# Side-chain substitutions in a minibinder against CutA

The target was the divalent-cation tolerance protein CutA from a Gemmatimonadota bacterium.

Target sequence: MKTDVAIILASYDNEVEATAMVRDLIEDRLIACGNILPAMRSIYCWEGEVEEEEEVLVMLKTTDSMSSSVVSRIVDDHSYDTPEVIKLAVEDGYEPYLTWVRGATMGEIG

Starting minibinder sequence: GREIRRLAREAIDRAERRYGRISRRDVERVLSAIDIALDYAVRNLEGQRRRPAMFDFEGMQVAVIKTKRKIIVIVRLEDGRLVTARFPRELFQ

Co-folded model of the target and the binder:
């Protein structure tokens, strides 16, 4: 019913931090692609107060097998104590694109 | 000291593998940005203020992140090239 492709959504304070992580993940072949979306407004309640922040959202394309490593890398180097990092299962898609994602996340033996 | 310089040089070496050679002038600018960023992180970033500090230095964008185990400095040159240096926090205790 679902593919072995996954999307990971992550929020960052700024696009410099987001871009650095996306490039590192691609270099390590943990993701196929990262979209860095324009500044968003985040509204949430924190310690009894409604907060509003400007943030950057990234959308990462990877596989189920790589997803836990991607999440760990994002969390380990994230500026936030409790970063937003969410995995979404990909139910279906254009098969040549899904095939490309799988190939791009296959690392060298080593 | 010496370990800090070694780690900063390693970050530059990784960037050169990614982008090709970085000019001597740009290397010195990046090293200066890292020094300034580390001084800031040691003096000013608190646990509850783990948001990155952002500033411009000589036309480059600099981000400084203090995590539980690391201080991370990201330098973006004017042309978009990124140098990311990671320093264990114990080097600053």
């Amino acid at each position: 019913m679902k593919t072995d492709v996954a999307i990971i959504l992550a929020s960052y304070d700024n696009e410099v931090e987001a871009t650095a992580m996306v490039r590192d993940l691609i270099e390590d072949r943990l993701i196929a692609c990262g979209n860095i979306l324009p500044a968003m407004r985040s509204i949430y309640c924190w310690e009894g107060e409604v907060e509003e922040e400007e943030e950057v959202l990234v959308m990462l394309k990877t596989t189920d097998s790589m997803s836990s490593s991607v999440v760990s890398r994002i969390v380990d180097d994230h500026s936030y104590d409790t970063p937003e990092v969410i995995k979404l299962a990909v139910e279906d898609g254009y098969e040549p694109y899904l095939t490309w994602v799988r190939g791009a996340t296959m690392g060298e033996i080593g | 000291g010496r370990e800090i310089r070694r780690l900063a040089r390693e970050a530059i070496d990784r960037a050169e593998r990614r982008y090709g050679r970085i000019s001597r002038r740009d290397v010195e600018r990046v090293l200066s940005a890292i020094d300034i960023a580390l001084d800031y992180a040691v003096r000013n970033l608190e646990g509850q203020r783990r948001r990155p500090a952002m500033f411009d230095f000589e036309g480059m964008q600099v981000a400084v992140i203090k995590t539980k185990r690391k201080i991370i400095v990201i330098v973006r040159l004017e042309d978009g090239r990124l140098v990311t240096a990671r320093f264990p926090r114990e080097l600053f205790q």

All structures and binding effects described here were computed rather than measured, and only experiments could confirm them.

## The binder's strands and adjoining loops

The first step, Lys68→Asp, reversed the charge of a binder loop residue that had no persistent target contact. The variant underperformed the starting design in silico. It could not be placed reliably on the target, so its contacts offered no explanation.

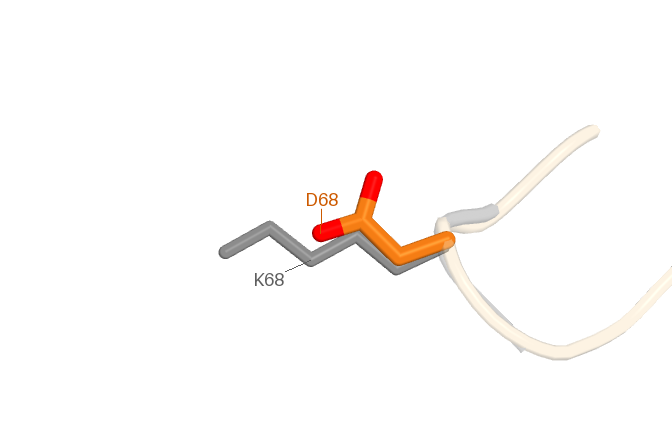
Lys68→Asp overlaid on the parent's pose, with the old side chain gray and the new one orange; target residues, blue in other close-ups, are too distant to appear. In every panel, a dashed line is a polar contact in that particular model; the text counts only contacts that most of the models share.

Gln61→Glu and Ile72→Arg together replaced strand residues that lay against target Val16 and Asp77, respectively. The pair was expected to hurt, and no dependable binding arrangement emerged. Burying new charges may have been costly, but neither substitution could be blamed alone.

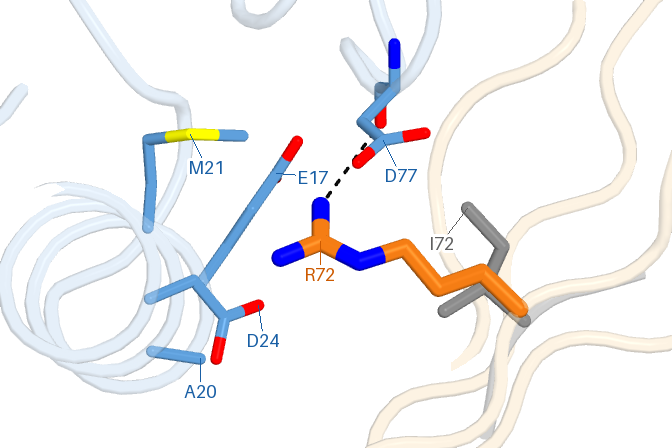
Ile72→Arg with target Glu17, Ala20, Met21, Asp24 and Asp77.

Arg24→Glu changed a second-helix residue with no lasting target contact, while Pro52→Ser replaced a first-strand proline resting on target Asp13 and Ser79. This variant was expected to be a stronger binder and became the parent, the design on which further steps were built. Ser52 hydrogen-bonded to target Asp13, binder Arg49 reached target Tyr44 and Trp46, and binder Arg51 traded salt bridges with target Asp13 and Glu53 for one with Asp81. A hydroxyl and a freer backbone plausibly allowed this rearrangement, although the substitutions were not separated.

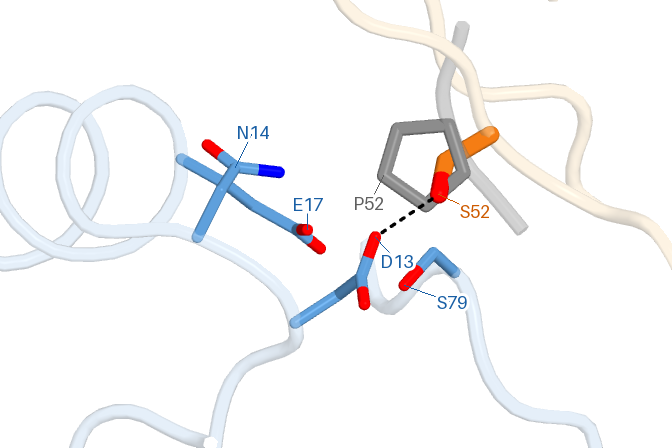
Pro52→Ser with target Asp13, Asn14, Glu17 and Ser79.

## Contacts with the target's helices

Tyr19→Arg altered a first-helix residue that only grazed target Arg23 in the parent. Predicted binding was essentially unchanged, and the parent was kept. Arg19 found no regular partner, suggesting that the tyrosine's light contact had contributed little.

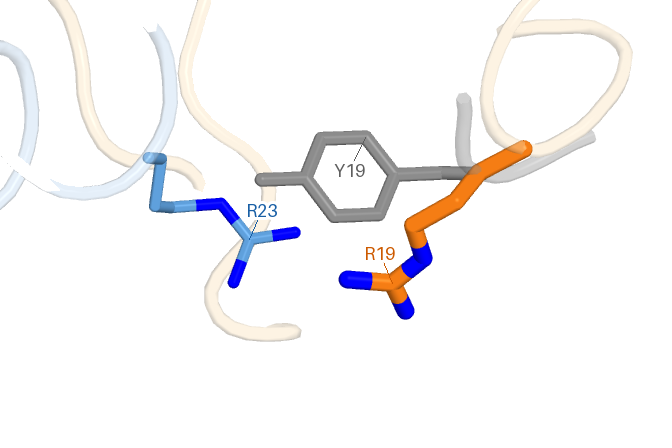
Tyr19→Arg with target Arg23.

Ile74→Gln was combined with Arg86→Lys. On the binder's strands, Ile74 had covered target Val16 and Ala20, and Arg86 had formed salt bridges with target Asp24 and Asp77. The combination was predicted to destabilize the complex. The binder shifted, and of those target partners Gln74 kept only Val16 and Lys86 only Asp24. A polar amide may suit the nonpolar patch poorly, and lysine spans neighboring carboxylates less readily than arginine; either could have been responsible.

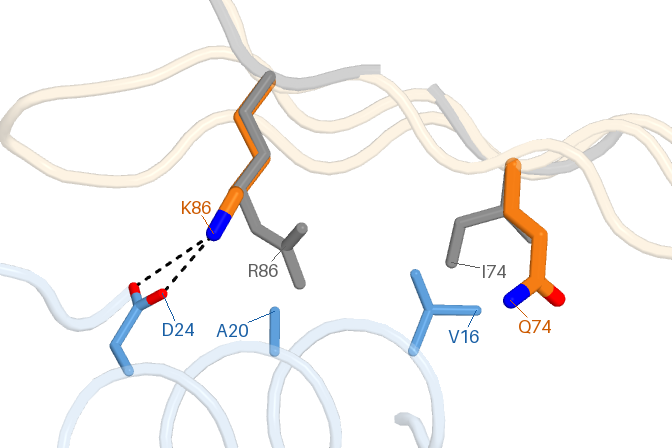
Ile74→Gln and Arg86→Lys with target Val16, Ala20 and Asp24, the parent overlaid on the new pose.

Arg18→Leu removed a first-helix charge that paired with target Asp24 and Glu27 but also sat near the positive target Arg23. The variant performed on a par with the parent in silico and was not adopted. Leu18 leaned against target Glu27, and relief from repulsion may have offset the lost salt bridges.

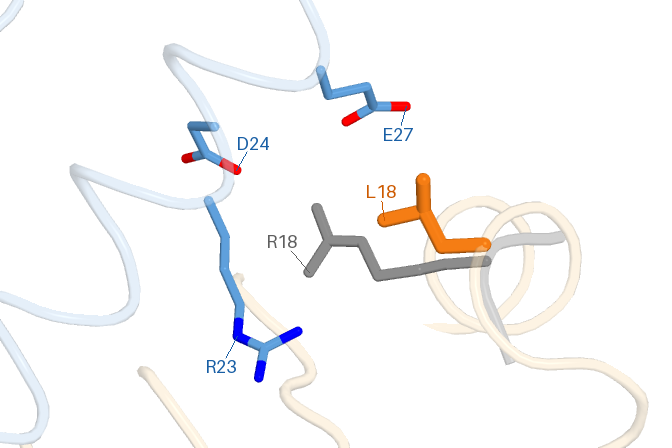
Arg18→Leu with target Arg23, Asp24 and Glu27.

On the third strand, Ile72→His changed the side chain lying against target Asp77. The result was expected to be a weaker binder. His72 still touched that aspartate, but the salt bridges from binder Arg69 and Lys70 to target Asp76 and Asp77 disappeared. The flat, polar ring perhaps fitted less well than a branched hydrocarbon.

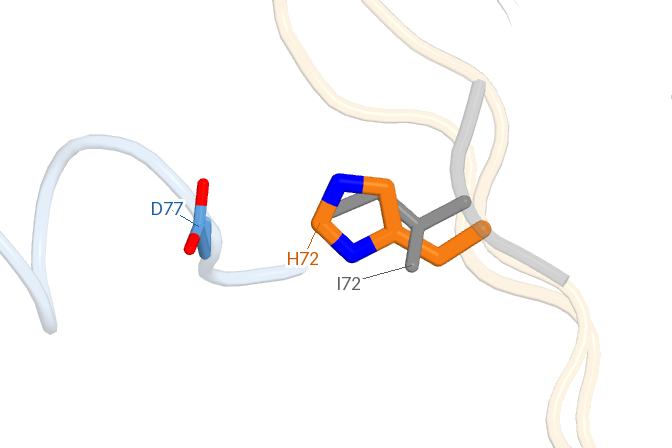
Ile72→His with target Asp77.

Arg14→Lys conserved the charge at a first-helix position that had no consistent target partner in this parent. It was expected to make little difference, and arginine stayed. Lys14 formed a salt bridge with target Asp24, possibly too exposed to water to add much.

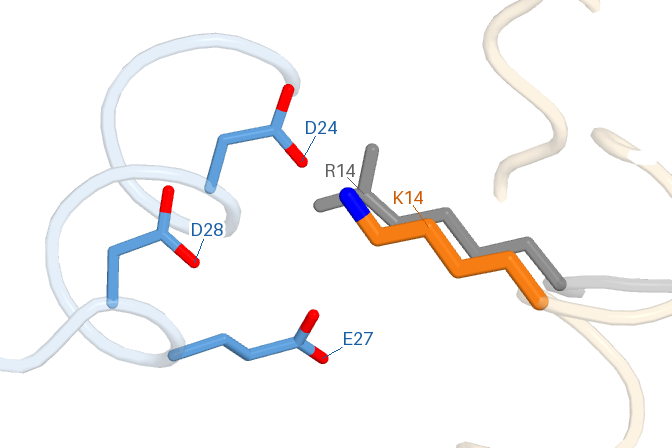
Arg14→Lys with target Asp24, Glu27 and Asp28.

## The rim of the interface

Lys68→Asp was next made in the parent carrying Glu24 and Ser52, where the loop lysine again lacked a lasting target contact. The variant outperformed the parent in silico and replaced it. Asp68 did not engage the target, but binder Arg50 gained hydrogen bonds to the backbone of target Val75 and His78 and settled against Ser79, while binder Arg49 left target Tyr44 and Trp46. The benefit therefore seemed indirect. Since the same substitution had been unfavorable in the starting design, its effect apparently depended on the surrounding sequence.

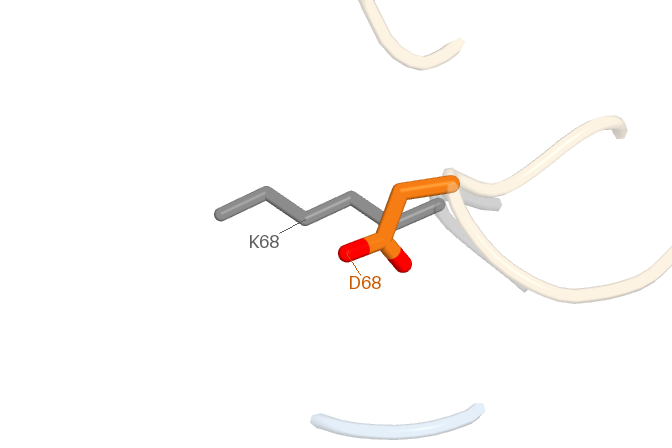
Lys68→Asp, with no target residue near enough to be drawn.

Asp56→Glu lengthened an acidic first-strand residue that made no sustained contact with the target. The substitution was predicted to be neutral and was not carried forward. Glu56 was equally unengaged, which probably explained the indifference.

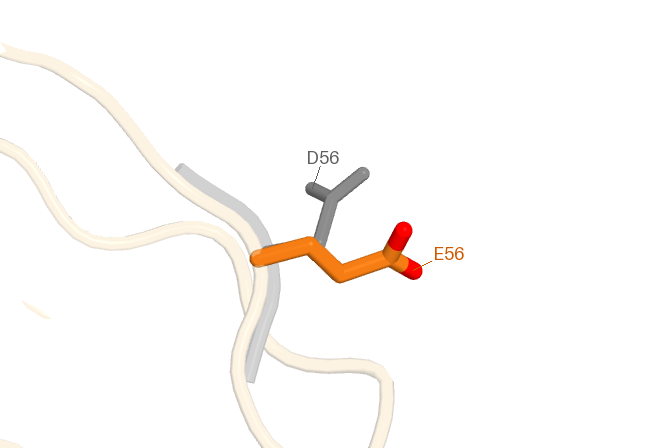
Asp56→Glu, with no target residue within drawing range.

Thr67→Leu replaced a loop residue that rested against target Asp77. It was expected to hurt binding. Leu67 kept that contact, while binder Arg18 came close to the like charge of target Arg23. A larger side chain without a hydroxyl may have been a poorer match for this acidic edge.

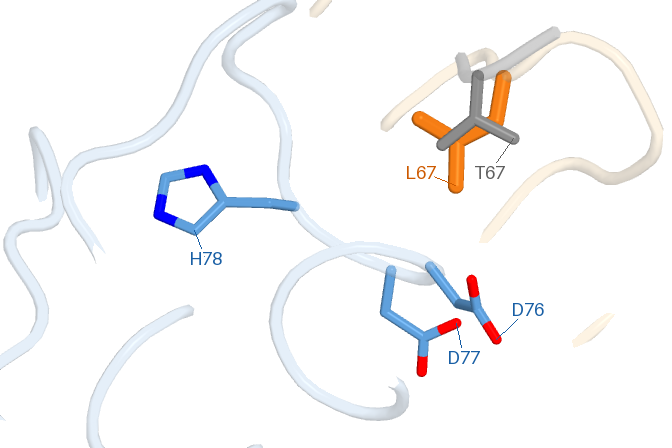
Thr67→Leu with target Asp76, Asp77 and His78.

## The sheet face between target Val16 and Asp77

Ala63→Val enlarged a second-strand residue that just brushed target Val16. The substitution was predicted to stabilize the complex, and the variant became the parent. Val63 made fuller contact with target Val16, and binder Arg50 added a hydrogen bond to the backbone of target Asp76. Valine favors strands, and its extra methyl groups likely filled a nonpolar gap.

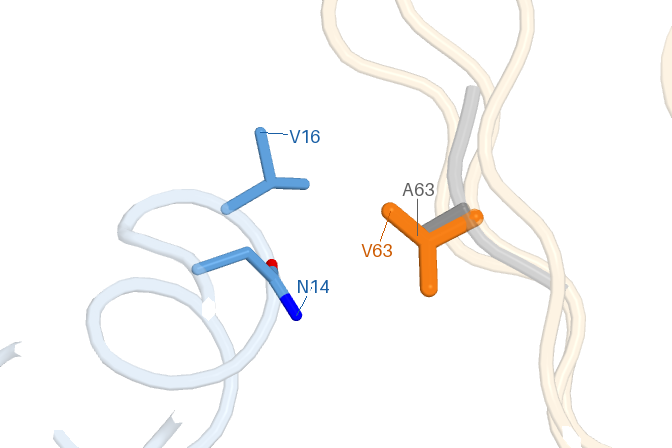
Ala63→Val with target Asn14 and Val16.

Further along that strand, Ile65→Ala shortened a side chain spanning target Glu17 and Ser79. The variant underperformed in silico. Ala65 reached only target Ser79, and binder Arg50 lost its hydrogen bonds to the backbone of target Val75 and Asp76. New contacts elsewhere, including binder Arg49 against target Trp46, apparently did not make up for the missing bulk.

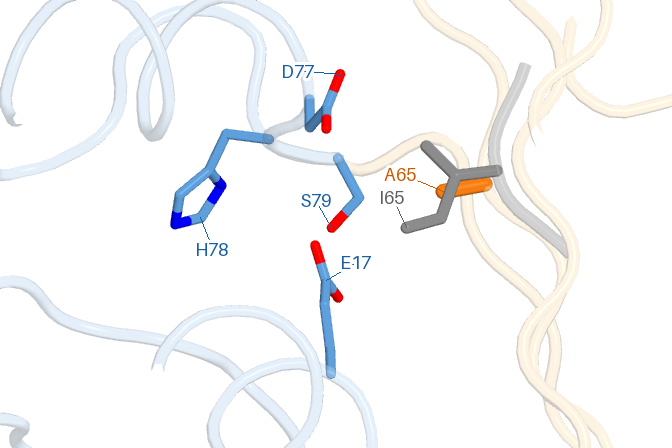
Ile65→Ala with target Glu17, Asp77, His78 and Ser79.

Ile65→Asn changed the same residue alongside Met54→Leu, which replaced a first-strand methionine lying across target Asn14 and Val16. This design was expected to be a weaker binder. Asn65 stayed against target Ser79 and hydrogen-bonded to Glu17 and the Asp77 backbone, but Leu54 only skimmed target Asn14. Binder Arg14 also lost the salt bridges it made in this parent with target Asp24, Glu27 and Asp28. The new hydrogen bonds seemingly did not repay these losses, though each substitution's share was unresolved.

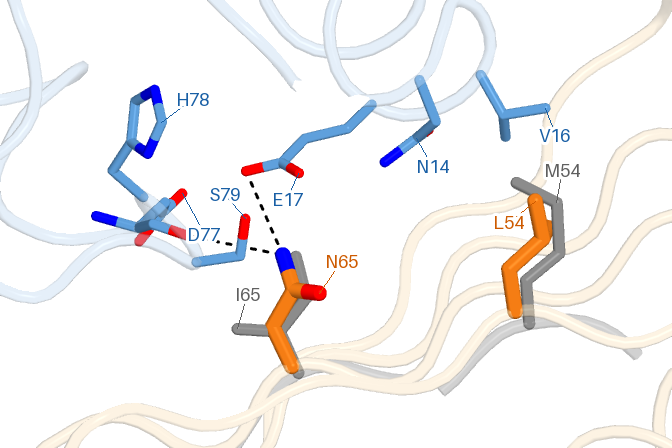
Ile65→Asn and Met54→Leu with target Asn14, Val16, Glu17, Asp77, His78 and Ser79.

Arg49→Leu and Thr67→Glu altered loop residues with only glancing contacts, the former with target Asp81 and the latter with target Asp76, Asp77 and His78. Together they were predicted to destabilize the complex severely, and the binder's position became uncertain. Removing a positive charge and adding a negative one near target carboxylates could each have contributed.

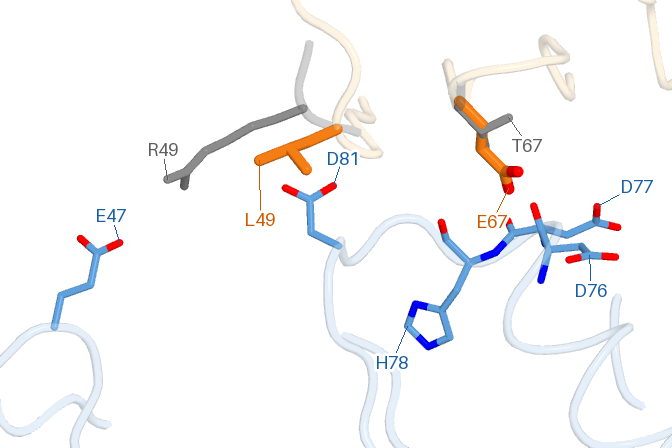
Thr67→Glu and Arg49→Leu overlaid on the parent's pose, with target Glu47, Asp76, Asp77, His78 and Asp81.

Ile72→Ala trimmed the third-strand side chain that met target Asp77. The variant underperformed by a wide margin in silico. Ala72 no longer held any target contact, and binder Arg14 lost its salt bridges. Taken with the histidine and arginine variants, this suggested that the position needed both bulk and aliphatic character.

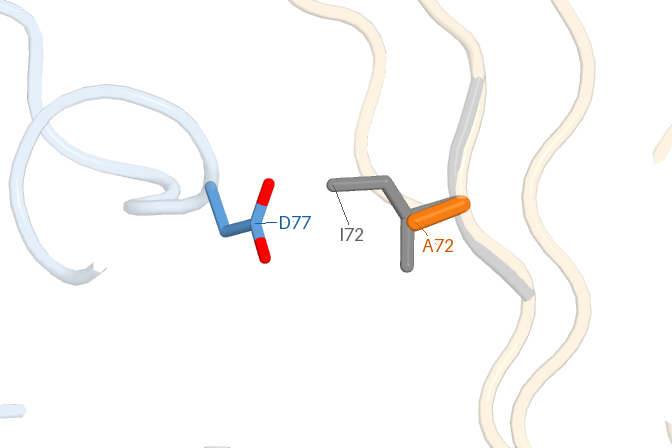
Ile72→Ala with target Asp77.

Arg86→Glu reversed the fourth-strand charge that linked target Asp24 and Asp77. The result was expected to be a much weaker binder. Glu86 made neither salt bridge and sat close to target Asp77, so attraction had probably given way to repulsion.

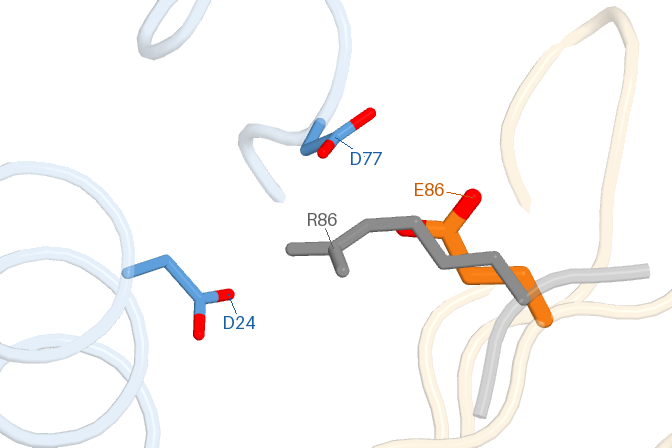
Arg86→Glu with target Asp24 and Asp77.

Val63→Pro replaced the second-strand residue seated against target Val16. It was expected to hurt greatly. Pro63 still touched that valine, but the binder shifted and its Arg14 salt bridges were lost. Proline lacks a backbone amide hydrogen and restricts the chain's geometry, so it likely distorted the strand.

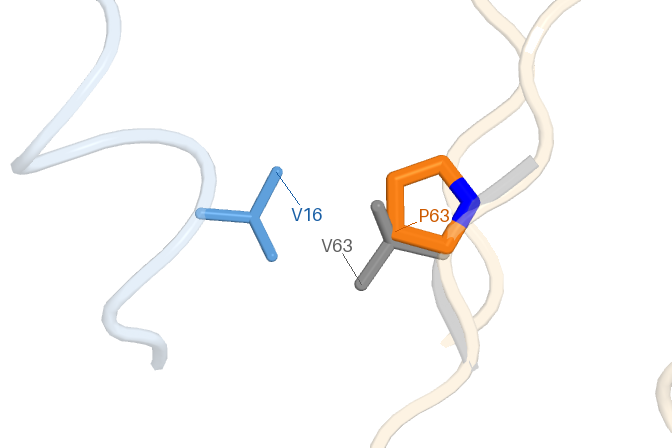
Val63→Pro with target Val16, the parent overlaid on the new pose.

## The interface as a whole

The best design carried Arg24→Glu, Pro52→Ser, Lys68→Asp and Ala63→Val. It far outperformed the starting design in silico, and its interface was predicted with confidence.

Final sequence: GREIRRLAREAIDRAERRYGRISERDVERVLSAIDIALDYAVRNLEGQRRRSAMFDFEGMQVVVIKTDRKIIVIVRLEDGRLVTARFPRELFQ

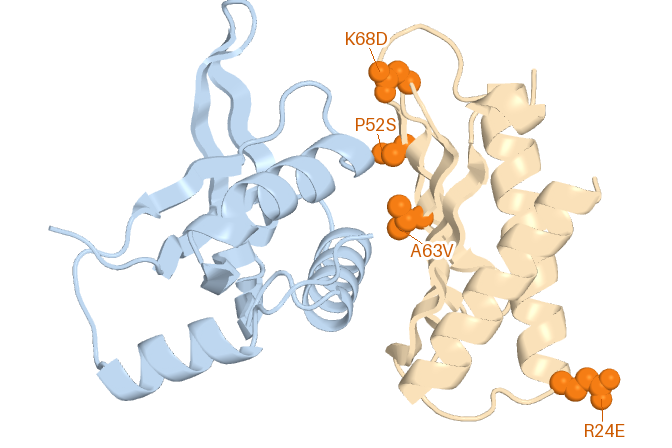
The whole final complex, with the target pale blue, the binder pale orange and side chains that differ from the start as orange spheres.

The predictions favored a largely nonpolar sheet face, with binder Met54, Val63, Ile74 and Leu82 covering the patch around target Val16 and Ala20. Of these, only position 63 was varied alone, and valine was preferred there to alanine or proline. Bulky aliphatic side chains were also favored against polar target residues: binder Ile65 over Glu17 and Ser79, and binder Ile72 over Asp77.

Around this face, the predictions favored positive charge toward the target's acidic residues, most clearly binder Arg86 between target Asp24 and Asp77. Binder Lys70 also paired with target Asp77, and binder Arg50 held the neighboring target backbone, although neither was varied. Binder positions 14, 18 and 19 each tolerated the substitution tried, whereas threonine was preferred to leucine at 67. The computed results argued against shrinking Ile65 or Ile72, introducing proline at 63, or placing an acid at 86. Less directly, because the substitutions came in pairs, they also cautioned against polar side chains at binder positions 65 and 74 and an acid at 67.